Side-chain replacements in a nanobody against an ArsR/SmtB family transcription factor

The target was an ArsR/SmtB family transcription factor from Alphaproteobacteria.

Target sequence: MSSQPKIAGRTSTPMRPADPDPFLLSGLTAIADPTRLRILTALREGHEACREIEGYVGIHVSDLARVVAMTQPAVSQHLARLRQAGLVKVTRKGQYAYYLRDEGALARLRKAIATI

Starting nanobody (VHH), numbered sequentially along the chain: EVQLVESGGGLVQTGGSLRLSCTASGSISNFLLIGWYRQVPGTQYELVAGILLGVIPFYEDSVKGRFTISRDNAKNTLYLQMNSLKPEDTGMYYCAGFERGETGFSWGQGTQVTVSS

Backbone model:
């Protein structure tokens, strides 16, 4: 049974006593990329334009690839980085994966930034 | 404000075809979503087909495979090719869109499509 503090394994970089929580660092790292910012913008604009459309579940990866002018495998890697940081959600319909912004996580990230 | 004007509606027999046109007074590339809505009197508008973010076509399930949306940016014109028409496709068809930076949809005045048995 190991409920003790888990400090030493969290980073290979020297930790300063006032380092931000892991979510702030992971969130900032995930959005510090022009393509990932364009993906997040596309997801926001799609949701804004479609908010009254019944059954809208987000944007499929092949469509995102067209929007950002990249290959589908490349966009999938960017989406994985965003998903790993908790900034996007995925819904599967059959064999297709659809992506939306996680607005709660993004609001948490904005709030965390305001503390620095 | 961008204005949208529809044309191409009419009376057609079951199994026939029509092509609707929607001409915008400004650039249609500025629309986050632009498409065709239809209404049977006394009901809500439903999205029939649209183009999201300039490149993503959407279709209502009942029209998939029969209707094709397309656009010509140089003419600021949106098209809806309607094939294999059925009586249940009858209704008033509106061109409508959500322009970047706006708070609501812009709507045309509509064009009537009537499909006879």
């Amino acid at each position: 049974m190991s409920s003790q503090p888990k400090i030493a394994g969290r980073t290979s970089t020297p930790m300063r006593p006032a380092d931000p929580d892991p979510f702030l660092l992971s969130g900032l790292t995930a959005i510090a990329d022009p393509t990932r910012l364009r993906i997040l913008t596309a997801l926001r604009e799609g949701h804004e334009a479609c908010r009254e459309i019944e059954g809208y579940v987000g944007i499929h990866v092949s469509d995102l690839a067209r929007v950002v002018a990249m290959t589908q495998p490349a966009v999938s890697q960017h989406l994985a980085r965003l998903r790993q940081a908790g900034l996007v959600k995925v819904t599967r319909k059959g064999q297709y994966a659809y992506y939306l912004r996680d607005e709660g996580a993004l609001a948490r990230l904005r709030k965390a930034i305001a503390t620095i | 404000e961008v204005q949208l004007v529809e044309s191409g509606g009419g009376l057609v027999q079951t199994g026939g075809s029509l092509r609707l046109s929607c001409t915008a007074s400004g650039s249609i590339s500025n629309f986050l979503l632009i498409g065709w809505y239809r209404q049977v009197p006394g009901t809500q508008y439903e999205l029939v087909a649209g183009i999201l973010l300039g490149v993503i076509p959407f279709y209502e399930d009942s029209v998939k495979g029969r209707f094709t949306i397309s656009r010509d940016n140089a003419k600021n014109t949106l098209y809806l090719q309607m094939n294999s028409l059925k009586p249940e496709d009858t209704g008033m068809y509106y061109c409508a869109g959500f322009e970047r930076g706006e708070t609501g949809f812009s709507w045309g005045q509509g064009t009537q499509v009537t499909v006879s048995s």

All structures and outcomes described here are computed predictions, and none has been tested by experiment.

1. The first candidate carried G54->Q in CDR2, where the binder's glycine had no lasting contact with the target. There was reason to expect binding neither stronger nor weaker than that of the baseline, the best design so far, which at this point was the starting nanobody. Glutamine found no partner either, which probably explained its lack of effect. The glycine was retained.

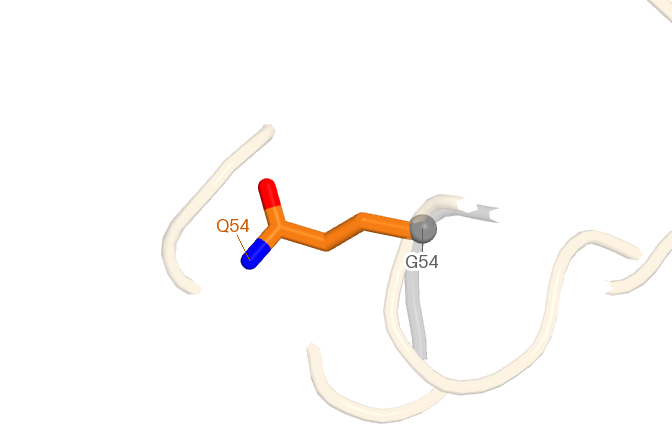
The binder's G54->Q, with the old residue in gray and the new in orange; target residues, blue in these close-ups, are too distant to be drawn. These views use one predicted model apiece and draw its polar contacts as dashes; the text follows the consensus of the predictions, so the two can differ.

2. The replacement V55->T changed a CDR2 valine that rested against the target's R66 and V67. Engineered into the baseline, it was predicted to loosen binding. Threonine only grazed those two residues, although the binder's I56 gained contact with the target's I59. Threonine is shaped like valine but has a hydroxyl in place of one methyl, so the loss of nonpolar contact was the likely cost. Valine stayed.

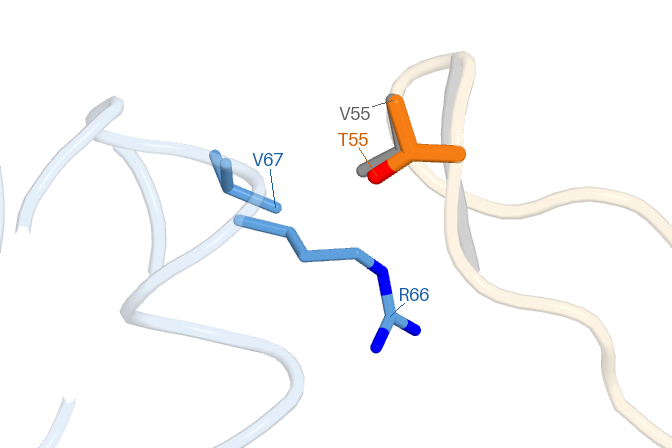
V55->T in the binder, beside the target's R66 and V67.

3. In CDR1, L32->W replaced a leucine that lay against E45 and A49 on a target helix. Compared with the baseline, predicted binding was much weaker, and the candidate was set aside. The complex could not be modelled with confidence, so no new contacts could be assigned. The large, rigid indole may have been unable to fit where leucine had.

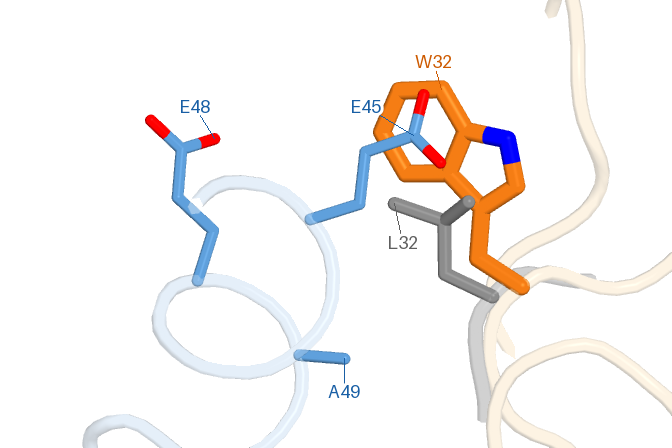
L32->W in the binder, with the target's E45, E48 and A49.

4. The next candidate, L32->H, altered the same leucine and its contact with the target's E45 and A49. This binder was predicted to bind far more weakly than the baseline, and it too lacked a reliable binding pose. Histidine is smaller and more polar than tryptophan, so bulk alone seemed an incomplete explanation. Both are flat rings, and the site may have needed the branched aliphatic shape of leucine, which was kept.

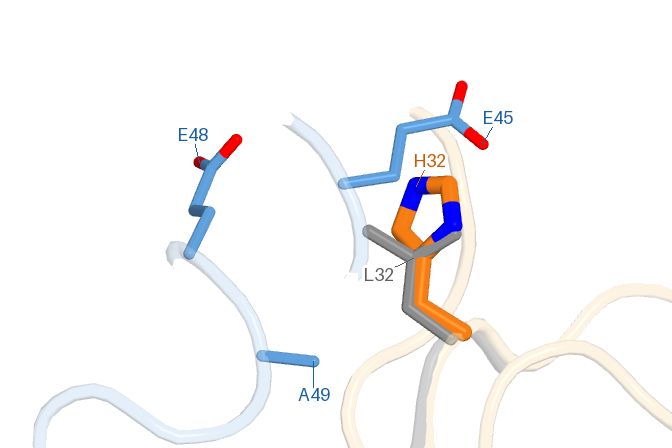
L32->H in the binder, with the target's E45, E48 and A49.

5. The replacement P57->L removed a CDR2 proline that only brushed the target's R66. There was reason to expect that it left binding about as strong as before. Leucine made no persistent contact with the target, suggesting that neither the glancing contact nor proline's restraint of the backbone mattered much. The baseline was unchanged.

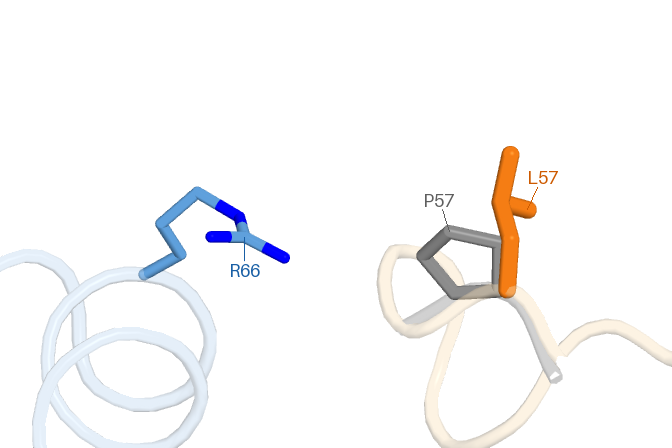
P57->L in the binder, near the target's R66.

6. The neighboring CDR2 residue, an isoleucine nestled against the target's D63 and V67, underwent the replacement I56->W. Introduced into the baseline, it loosened predicted binding severely and was not adopted. No dependable arrangement of the two proteins emerged. A plausible reading was that the space beside the target helix accommodated a compact, branched side chain but not a broad aromatic one.

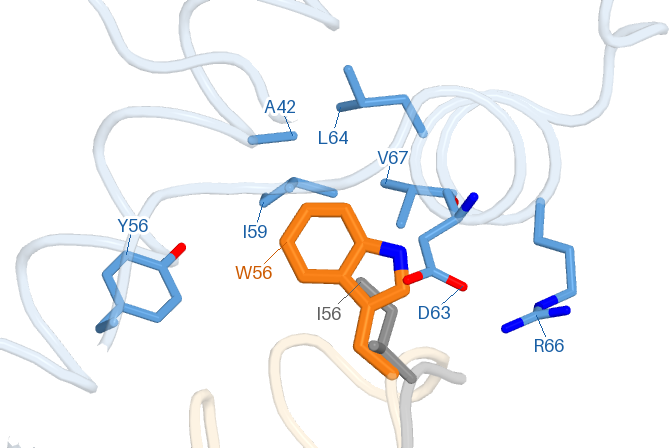
The binder's I56->W, laid onto the earlier design's pose, among the target's A42, Y56, I59, D63, L64, R66 and V67.

7. In CDR3, F105->Y changed a phenylalanine that made only marginal contact with the target's A49. Against the baseline, predicted binding was stronger. The tyrosine formed a hydrogen bond to the backbone of A49. Because the two side chains differ only by a hydroxyl, that bond was the likely source of the gain: even an alanine offers a polar partner through its main chain. This candidate became the baseline.

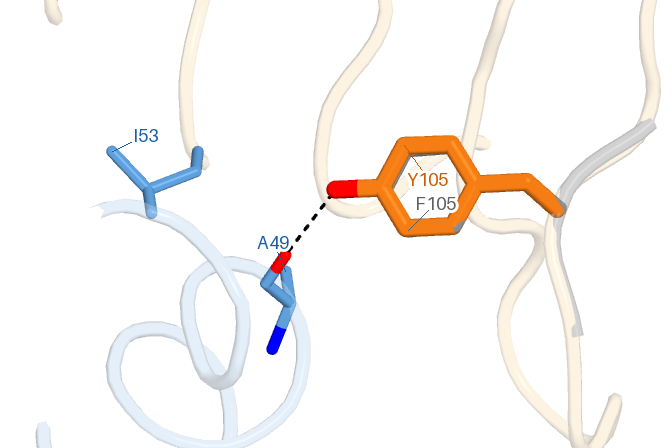
F105->Y in the binder, with the target's A49 and I53.

8. The replacement F58->D was evaluated in CDR2, where the phenylalanine leaned on Y56 in a target loop. This binder was expected to bind much more weakly than the baseline, and its position on the target could not be established with confidence. Aspartate removed nonpolar surface and brought a negative charge toward an already acidic site, either of which could have been costly. It was not carried forward.

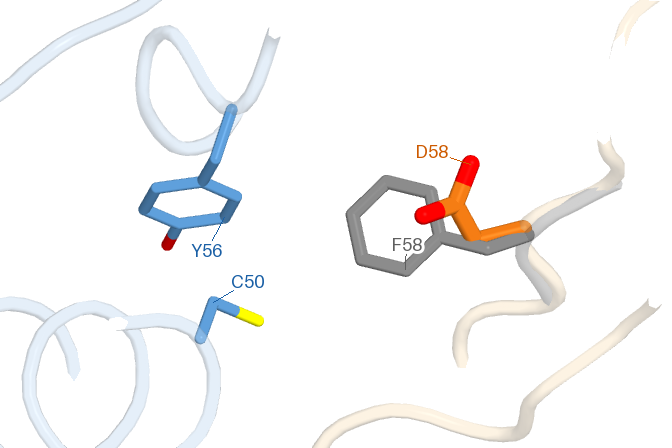
The binder's F58->D, laid onto the earlier design's pose, with the target's C50 and Y56.

9. In CDR1, L33->T shortened a leucine that sat against the target's A49. There was reason to expect that it made binding far weaker, and leucine was retained. Threonine still touched A49, while the binder's L32 and F58 picked up contacts with the target's A49 and I53, respectively. The contacts therefore did not explain the loss, although a smaller, more polar residue may have filled the space less well.

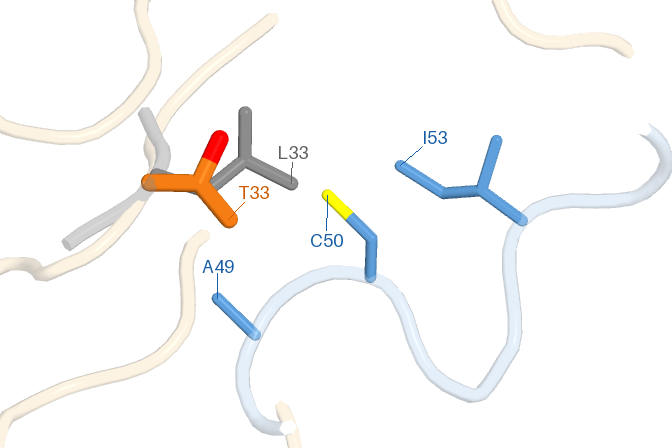
L33->T in the binder, with the target's A49, C50 and I53.

10. The replacement F98->K changed a CDR3 phenylalanine that lay across the target's E48 and A49. Engineered into the baseline, it tightened predicted binding. Lysine kept the contact with E48 and added a salt bridge to it, and the binder's L32 recovered the contact with A49 seen in the starting design. Lysine probably suited the glutamate because it offered both a hydrocarbon stem and an opposite charge. The baseline now carried K98 and Y105.

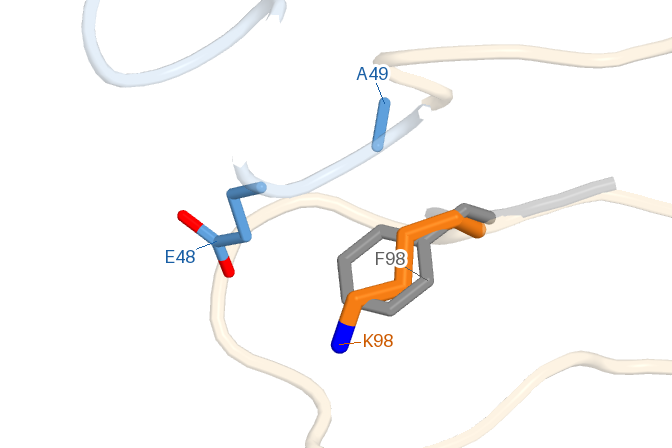
F98->K in the binder, with the target's E48 and A49.

11. Also in CDR3, E102->R reversed the charge of a glutamate at the fringe of the target's E48. Relative to the baseline, predicted binding was equivalent. The arginine formed no stable contact with the target. A positive charge apparently brought little benefit unless it was placed to pair with an acidic group, and the replacement was not kept.

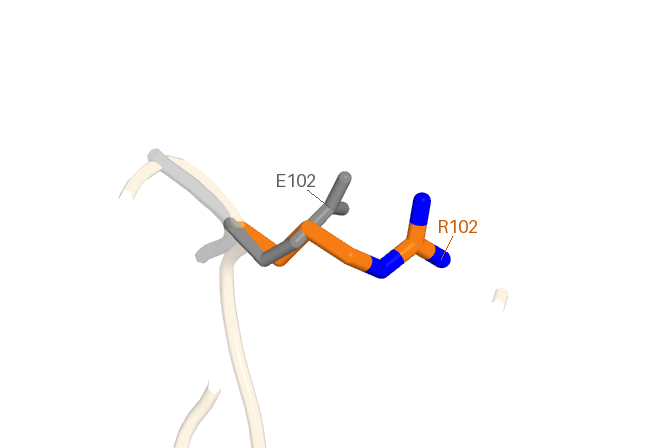
E102->R in the binder, with no target residue near enough to be drawn.

12. The candidate R100->H altered the CDR3 arginine that formed a salt bridge with the target's E45. This binder was predicted to bind more weakly than the baseline. Histidine made a hydrogen bond to E45, but the salt bridge was gone. Being shorter and mostly uncharged at neutral pH, it was probably a poorer partner for the carboxylate. Arginine remained.

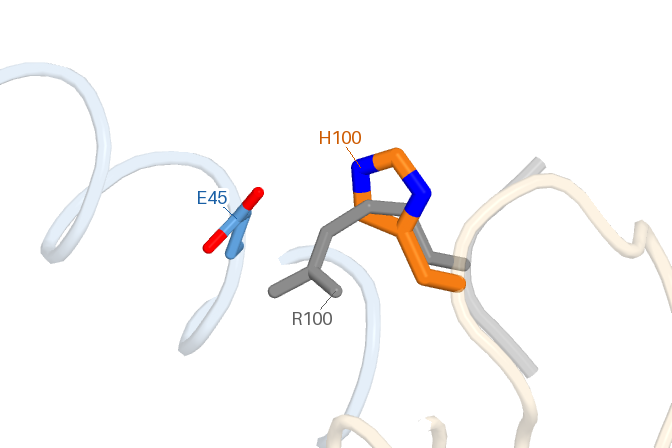
R100->H in the binder, facing the target's E45.

13. The replacement F58->M returned to the CDR2 phenylalanine, which in the current baseline had no consistent contact with the target. There was reason to expect that it made binding stronger. Methionine settled against the target's C50. Unlike aspartate, it preserved the nonpolar character of the position, and its flexible chain could presumably reach a surface that the rigid ring did not. M58 joined K98 and Y105 in the new baseline.

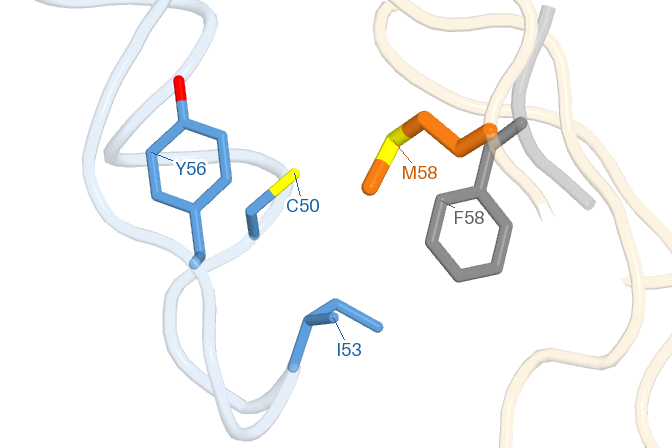
F58->M in the binder, with the target's C50, I53 and Y56.

14. The replacement G54->Q was tried again on this baseline, in which the CDR2 glycine still did not engage the target. It was predicted to preserve binding. Glutamine again made no lasting contact, so the changes elsewhere had apparently given this position no new role. Glycine was left in place.

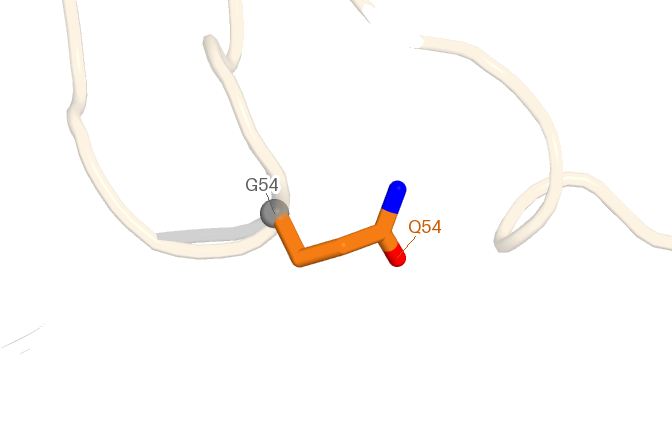
G54->Q in the binder, with no target residue close enough to appear.

15. In CDR2, I56->H replaced the isoleucine that touched the target's D63 and V67. Compared with the baseline, predicted binding was far weaker. Histidine contacted D63 and hydrogen-bonded to it, but no longer reached V67. The binder's L52 gained contact with the target's Y56, while its L32, L33 and L53 lost contact with the target's A49, I53 and E45, respectively. As with tryptophan, a ring seemed to fit poorly here, and one hydrogen bond evidently could not offset the wider disturbance. Isoleucine was kept.

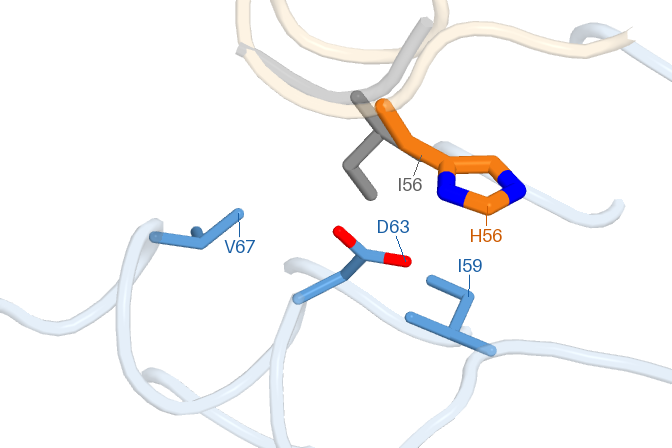
I56->H in the binder, with the target's I59, D63 and V67.

16. The candidate E102->A trimmed the CDR3 glutamate that skirted the target's E48. This binder was expected to bind about as strongly as the baseline, which was retained. Alanine had no regular contact with the target. Negative, positive and neutral side chains had now fared alike, suggesting that the position lay outside the working interface.

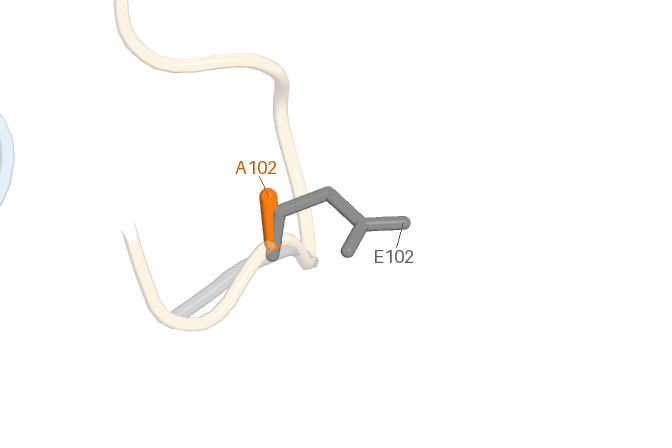
E102->A in the binder, with no target residue within drawing range.

17. The replacement P57->T put a small polar residue in place of the CDR2 proline that lightly touched the target's R66. There was reason to expect binding neither stronger nor weaker. Threonine, like leucine before it, did not hold a contact with the target, consistent with a side chain that contributed little. Proline stayed.

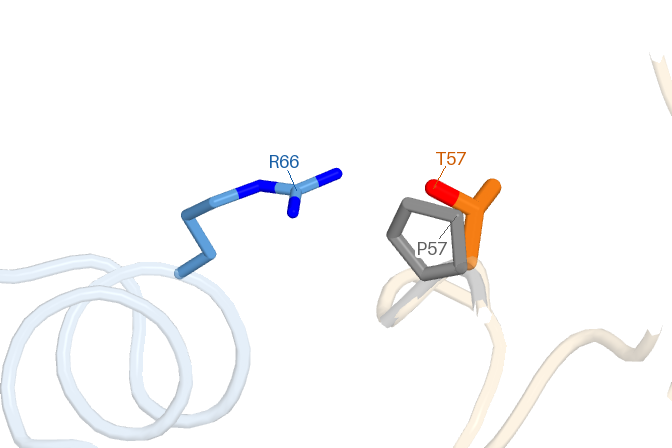
P57->T in the binder, near the target's R66.

18. In CDR1, S29->T added a methyl group to a serine with no sustained target contact. Built into the baseline, it left predicted binding essentially unchanged and was not adopted. Threonine also stayed clear of the target. The binder's L52 gained contact with the target's Y56 and its L32 lost contact with the target's E48, but these shifts had no apparent net effect.

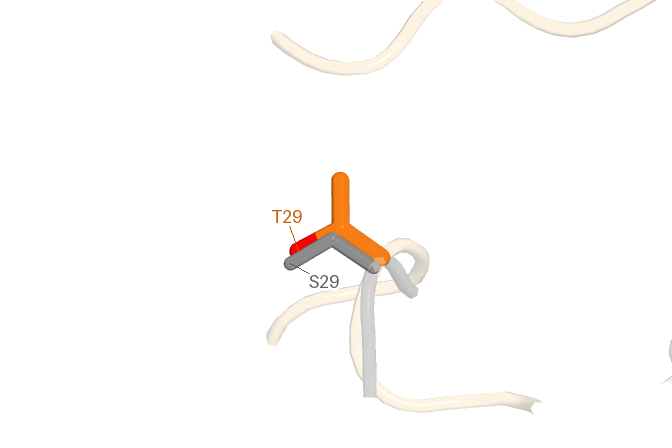
S29->T in the binder, with no target residue near enough to be shown.

19. The replacement V55->G removed the CDR2 side chain that lay against the target's R66 and V67. Against the baseline, predicted binding was weaker, and valine was retained. Glycine made a backbone hydrogen bond to R66, but the valine's packing disappeared, and the binder's L53 also lost contact with the target's V67. Together with the threonine result, this suggested that nonpolar coverage of the patch was worth more than an added polar interaction.

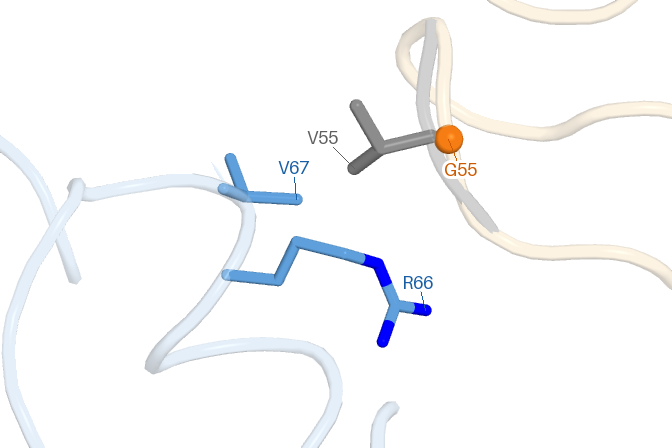
V55->G in the binder, beside the target's R66 and V67.

The best design overall was candidate 13, which combined F58->M/F98->K/F105->Y. It was predicted to bind far more strongly than the starting nanobody, and its interface was modelled with confidence.

Final sequence: EVQLVESGGGLVQTGGSLRLSCTASGSISNFLLIGWYRQVPGTQYELVAGILLGVIPMYEDSVKGRFTISRDNAKNTLYLQMNSLKPEDTGMYYCAGKERGETGYSWGQGTQVTVSS

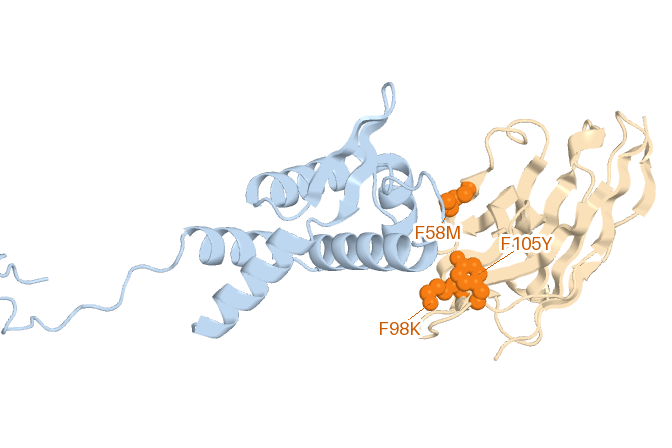
The whole final complex, with the target in pale blue, the binder in pale orange and the side chains that differ from the start as orange spheres.

For this target, the predictions favored a largely aliphatic binding surface with a few well-placed polar groups. In CDR1, the binder's L32 covered the target's E45, E48 and A49, and L33 covered A49 and I53. In CDR2, V55 lay against the target's R66 and V67, and I56 against D63 and V67. Every replacement tried at these four positions weakened predicted binding. At binder position 58, flexible, nonpolar methionine was preferred, reaching the target's C50. Further contacts came from the binder's L52 (with the target's G46 and C50), L53 (with A42, E45 and V67) and framework residues Y37 and L47 (with I53), although these positions were never varied.

From CDR3, the predictions favored long, positively charged side chains paired with the target's helical glutamates, K98 with E48 and R100 with E45, along with a tyrosine at 105 to hydrogen-bond to the backbone of the target's A49. Binder positions 29, 54, 57 and 102 tolerated the replacements tried but gained nothing from them. The changes to avoid, on these predictions, were tryptophan or histidine at 32 and 56, threonine at 33, threonine or glycine at 55, aspartate at 58 and histidine at 100. A new hydrogen bond was favored when it added to the existing interface, but not when it came at the expense of close packing or a salt bridge.